Interviewer: The target is a bacterial protein containing a pyruvate/ketoisovalerate oxidoreductase catalytic domain. Its sequence is: MGTTNVLFAGVGGQGIILASKILTKCAFVSGYRVKESELHGMAQRGGSVTSHVRFGEEIYSPLIQRGKADFLIALEELEGLRYAYYLKPHGKVILNRKKVKPSFMNPSCAPYPDDVATQLTSMDFDVDTVNAFEIANDLGNPKMENITVMGVLSRYLPFIISVWERVIKESVPAKTIDINLTAFRKGRDCAGGKG

The 80-residue minibinder starts as: MPILSEEEMIEKVKEILRRKGVSEEEIDEIIELLKKYPPSERKAFLMGMLLDGEDFPEEVYPVDPEDELARRALEAMRRN

Predicted structure:
Amino acid sequence: MGTTNVLFAGVGGQGIILASKILTKCAFVSGYRVKESELHGMAQRGGSVTSHVRFGEEIYSPLIQRGKADFLIALEELEGLRYAYYLKPHGKVILNRKKVKPSFMNPSCAPYPDDVATQLTSMDFDVDTVNAFEIANDLGNPKMENITVMGVLSRYLPFIISVWERVIKESVPAKTIDINLTAFRKGRDCAGGKG
Amino acid sequence: MPILSEEEMIEKVKEILRRKGVSEEEIDEIIELLKKYPPSERKAFLMGMLLDGEDFPEEVYPVDPEDELARRALEAMRRN
Repeated sequence: MGTTNVLFAGVGGQGIILASKILTKCAFVSGYRVKESELHGMAQRGGSVTSHVRFGEEIYSPLIQRGKADFLIALEELEGLRYAYYLKPHGKVILNRKKVKPSFMNPSCAPYPDDVATQLTSMDFDVDTVNAFEIANDLGNPKMENITVMGVLSRYLPFIISVWERVIKESVPAKTIDINLTAFRKGRDCAGGKG
Repeated sequence: MPILSEEEMIEKVKEILRRKGVSEEEIDEIIELLKKYPPSERKAFLMGMLLDGEDFPEEVYPVDPEDELARRALEAMRRN
């Protein structure tokens, strides 16, 4: 009935823009109103990237208000922790177990967090973890990391699987369709995992 | 960085605010405003401020003008 707010967070090169476009297309073809906006963080943060996707019956703004996100899709652990303030109380985090440390960490910066999943859980968020990099590597293509995470997300959203798979086919290079669909399905199998 | 309790997050955020010249009185007001929010939102806001520190990016995300906590925190973070 209402609006669903999905925030993607990560760093450049992780395919956040493709992931958010796939979600946007799924929402559109499923009959929802949808708005999407990409934002890039400050350069000193190593190329932080977020994408806001909002879908429902009525959408007035492309941007999610603080404390209103239903889902945080964190492709990188520090970025997931950084943007957790977008989440509604008890909001859902899909956390990819991936650490991309800045190449120029100076002593005045906060050290990289030891255990983001536990920190997020201690803040009363509902955390699903997935090692999408390992899954994508086992398939022979680490670039499938983003699609694997979308597989996890797909179990929580109101789109039928054939819509997801059609949009994926239309969104990825033709020679990679089969491996992307495999990654997506393996991600779906991981939903609700702690691993 | 080890897992932080809410109290530890507050102390680190206070240190950041002090370095930016925020008075103890205004720091106390910010902390009191935090108590009006659900614990998860409060902890997540503190963590975001802690991780961004002096580089808290005002122009990176929208600020709801009616979100009093966010407005007060951003004003405090703007101080030198």

Where does it sit?

Designer: Its third helix lies against target L78, L81, R82, Y85, M123 and F125, while its N-terminus follows the target's P111 to D114 loop toward T118 and Q119. All structures and binding effects here are computed, not measured.

Interviewer: Could I3H weaken the interaction with the target?

Designer: Yes, it likely weakens it greatly. Binder I3, in the N-terminal loop, rests against target T118. With histidine, no reliable binding arrangement emerges, perhaps because a polar ring fits this spot poorly.

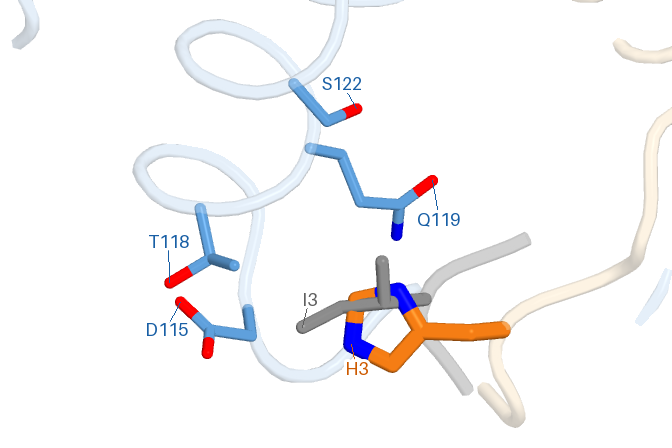
I3H is shown with the old side chain gray, the new one orange, and target D115, T118, Q119 and S122 blue. These views use one predicted model apiece and draw its polar contacts as dashes; the text goes by what most predictions agree on, which may be fewer bonds.

Interviewer: After M1L, does the binder hold the target more or less avidly?

Designer: Less avidly, the prediction says. Binder M1 lies against target P111 and P113, and its backbone hydrogen-bonds to target Y112 and D114. Leucine keeps P113 but bonds to target Q119 instead, and the binder shifts, trading contacts elsewhere. Unbranched methionine may seat the terminus better.

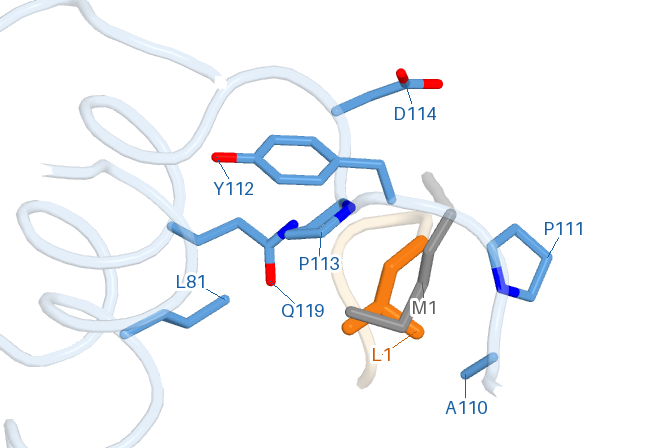
M1L is shown with target A110 through D114 and Q119.

Interviewer: If the parent sequence acquires I3L, which way does binding move?

Designer: Downward, most likely. Leucine touches target Q119 instead of T118. Binder F45 gains target Y85, but binder L4 loses its backbone hydrogen bond to Q119, and binder P38 and S40 lose their packing. The two side chains are equal in size, so branching probably matters.

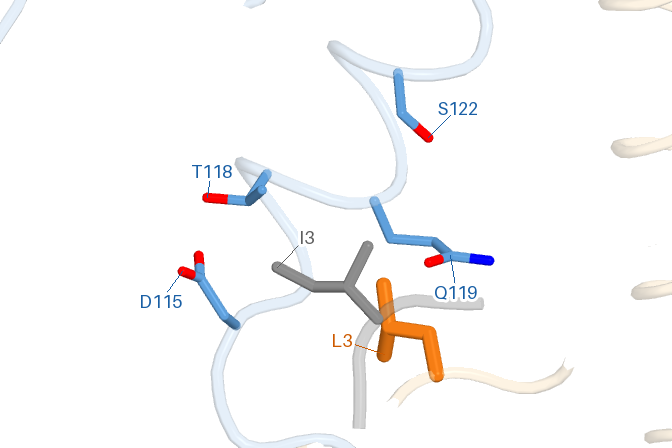
I3L is shown with target T118, Q119 and S122.

Interviewer: Does Y61F render the binder less effective?

Designer: Yes, it is predicted to be far less effective. Binder Y61, in helix 4, only grazes target R66, yet without its hydroxyl the mutant has no dependable placement. That faint contact doesn't explain so large a loss.

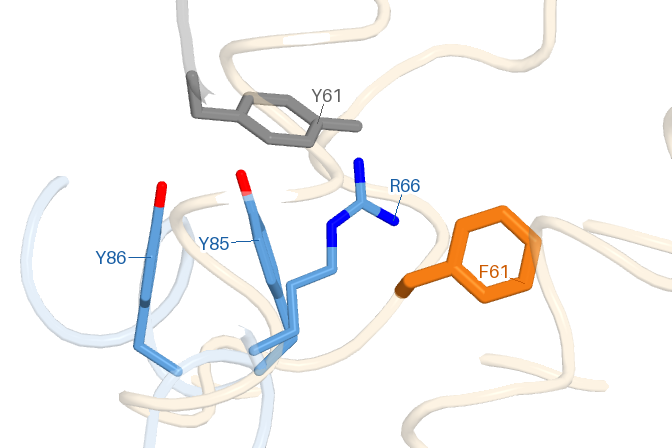
Y61F is laid onto the parent's pose beside target R66, Y85 and Y86.

Interviewer: With P2E, should we expect the binder to improve?

Designer: No, expect a decline. Binder P2 brushes target D114 and Q119. Glutamate brushes only Q119, and binder M1 loses its backbone bond to target Y112, although binder D67 gains a salt bridge with target R66. Proline may brace the terminus, and an acid may be unwelcome near D114.

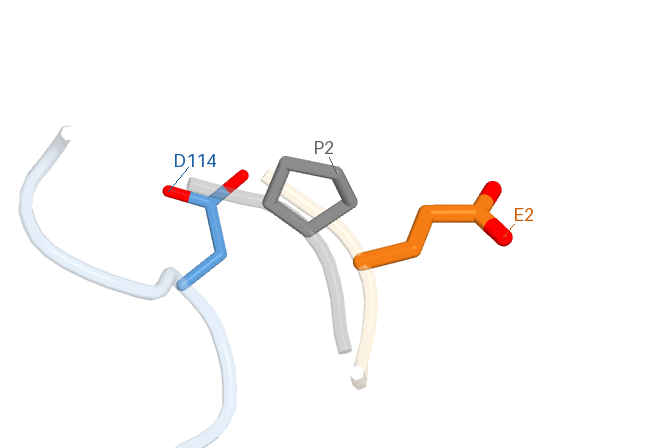
P2E is shown with target D114.

Interviewer: Does binding get worse or better with A44L?

Designer: Much worse, most likely. Binder A44, in helix 3, nestles against target A84, Y85 and F125. The mutant finds no convincing fit, which suggests that this hydrophobic hollow lacks room for leucine.

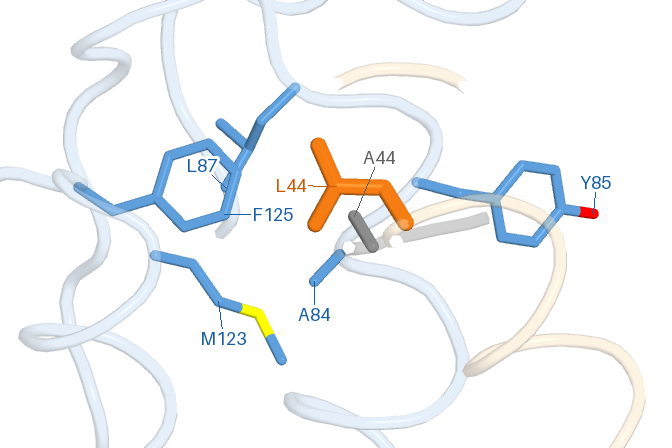
A44L is shown with target A84, Y85, M123 and F125.

Interviewer: Could I3V weaken the interaction?

Designer: Unlikely; it is expected to strengthen it. Valine keeps isoleucine's contact with target T118 and adds Q119, while binder D55 reaches target Q44. Like isoleucine, it branches right beside the backbone, and being a carbon smaller may let it sit more snugly. I3V joins the parent sequence.

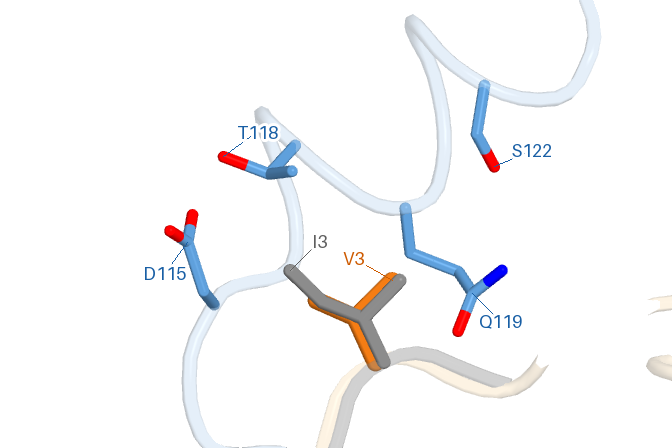
I3V is shown with target T118, Q119 and S122.

Interviewer: After E41D, is binding more or less avid?

Designer: Less avid, as modelled. In the current parent, E41 on helix 3 forms a salt bridge with target R66, and aspartate does too. Its shorter reach might strain the pairing, but the contacts don't account for the decline.

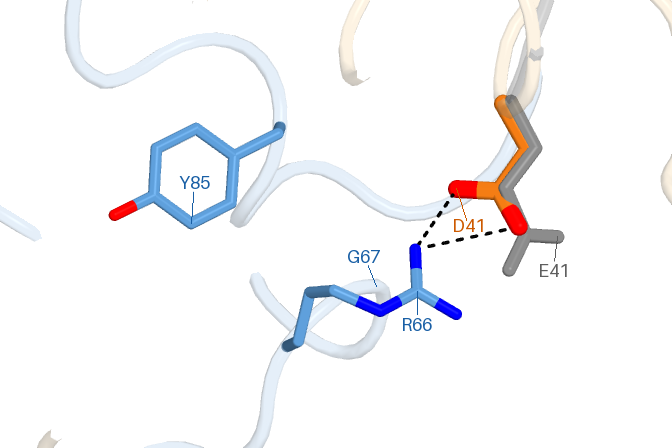
E41D is shown with target R66, G67 and Y85.

Interviewer: Suppose the parent sequence acquires V3F. Where does binding go?

Designer: Sharply downward, most likely. Phenylalanine keeps target Q119 but exchanges T118 for S122, and the binder shifts. Its L4 loses the hydrogen bond to Q119, and its D52 loses a salt bridge with target R45. The ring seems too bulky for valine's place.

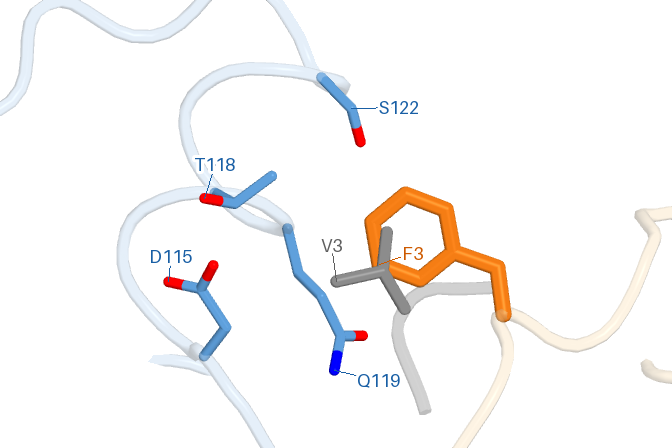
V3F is shown with target T118, Q119 and S122.

Interviewer: Does L50M make the binder less effective?

Designer: Yes, far less, by prediction. Binder L50, in helix 3, just skims target A110. Methionine makes no lasting target contact, and binder M1 loses its backbone bond to target Y112. Leucine may help hold the N-terminus in position.

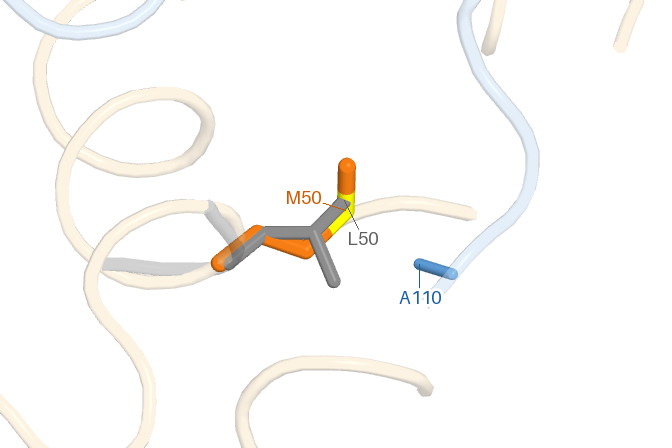
L50M is shown with target A110.

Interviewer: Should we expect an improvement from M1K?

Designer: No, expect a steep decline. Where methionine lies along target P111 and P113, lysine leaves the binder without a credible docking position. Its charged tip probably suits those nonpolar rings badly.

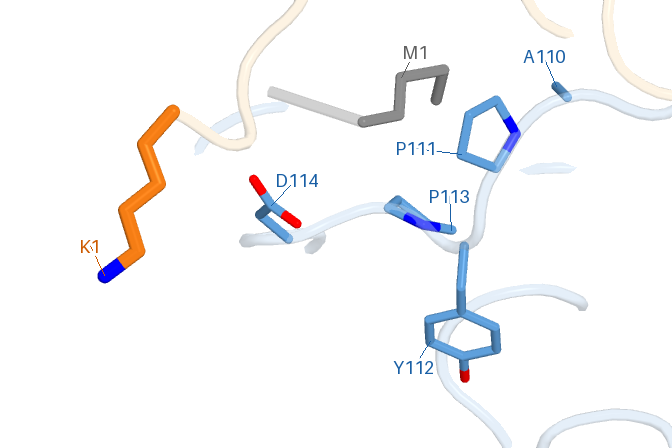
M1K is laid onto the parent's pose beside target A110 through D114.

Interviewer: Is binding worse or better with the P57V mutant?

Designer: Better, most likely. Binder P57, in helix 4, touches target M42, whereas valine has no consistent partner. Elsewhere, binder K43 and E59 gain salt bridges with target D124 and R45 respectively, and binder F56 meets target Y85, though some packing is lost, including binder A44 against target A84. Removing proline may let the helix settle differently. P57V is carried forward.

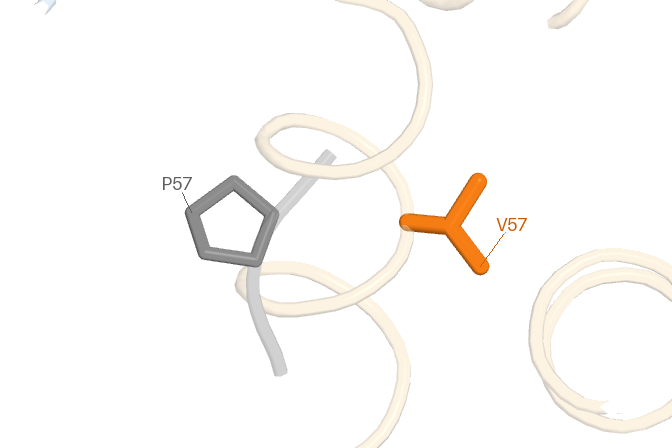
P57V is shown with the old binder laid onto the new pose and no target residue close enough to draw.

Interviewer: Could L50A weaken the interaction?

Designer: Yes, it likely weakens it severely. Leucine's light touch on target A110 gives way to no trustworthy complex at all. That contact hardly explains it, but since methionine also fares badly, leucine's shape may support the binder's own structure.

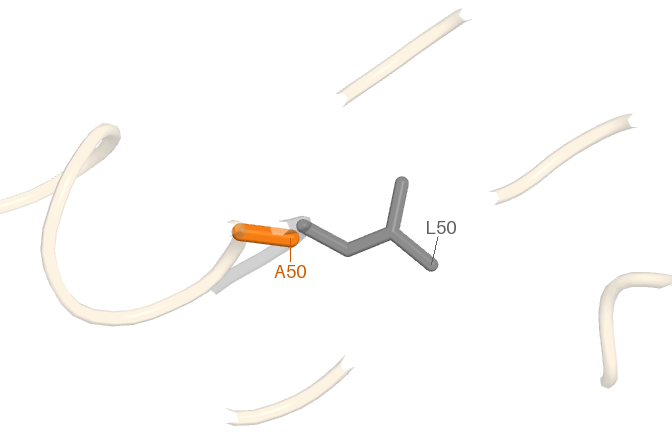
L50A is shown with no target residue close enough to draw.

Interviewer: After P62G, does the binder bind more or less avidly?

Designer: More avidly, the computation suggests. Neither residue at this helix 4 position keeps contact with the target, so the effect is presumably indirect, perhaps through a freer backbone. Binder E59 trades its salt bridge with target R45 for packing against target M42, while binder A44 and V63 lose target F125 and Q65 respectively. These exchanges don't clearly explain the gain. P62G enters the parent sequence.

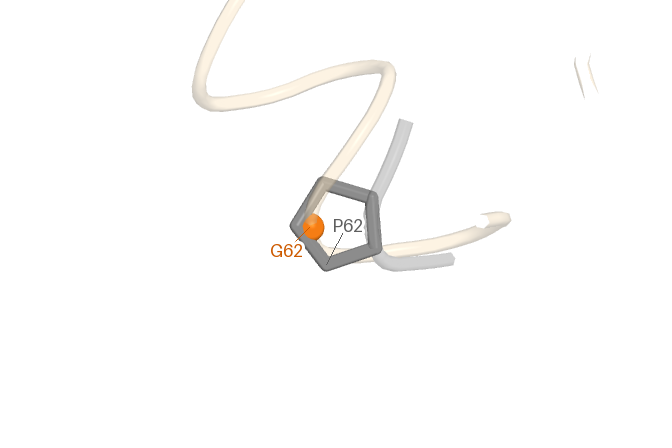
P62G is shown with no target residue near enough to appear.

Interviewer: If the parent sequence takes on V60S, which direction does binding move?

Designer: Downward, most likely. Binder V60, in helix 4, leans on target Y85. Serine only brushes target Y85 and R66, although binder V63 gains contact with R66. A small polar side chain probably covers the aromatic ring less well.

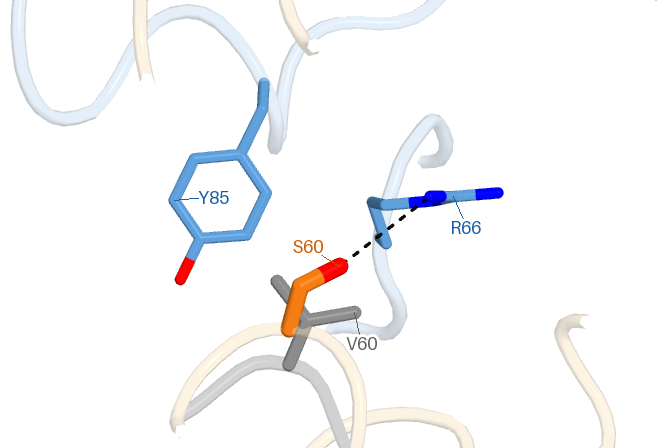
V60S is shown with target R66 and Y85.

Interviewer: Which design comes out best overall?

Designer: I3V/P57V/P62G, which is predicted to bind far better than the start, with a confidently modelled interface. Its sequence is: MPVLSEEEMIEKVKEILRRKGVSEEEIDEIIELLKKYPPSERKAFLMGMLLDGEDFVEEVYGVDPEDELARRALEAMRRN

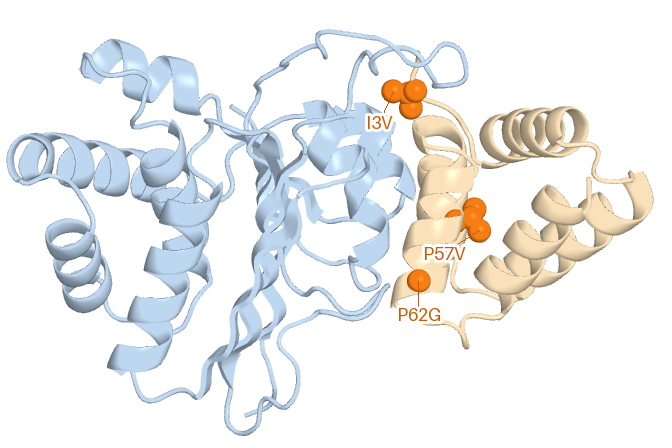
The final complex is shown with the target pale blue, the binder pale orange and the I3V/P57V/P62G positions as orange spheres.

Interviewer: What does this target want from a binder?

Designer: At the binder's N-terminus, the predictions favor M1 against the target's prolines, with its backbone bonded to that loop, followed by P2 and a compact, branched V3 against target T118 and Q119.

In helix 3, they favor a small A44 against target Y85, glutamate over aspartate at 41, and leucine at 50. Binder M47 and L51 cover target L81, while binder K43 and D52 pair with target D124 and R82, though no substitution tests those four. In helix 4, they favor nonpolar V60 on target Y85, tyrosine at 61, and valine and glycine in place of the prolines at 57 and 62.

They disfavor leucine or lysine at binder position 1, glutamate at 2, rings or leucine at 3, bulk at 44, methionine or alanine at 50, and serine at 60.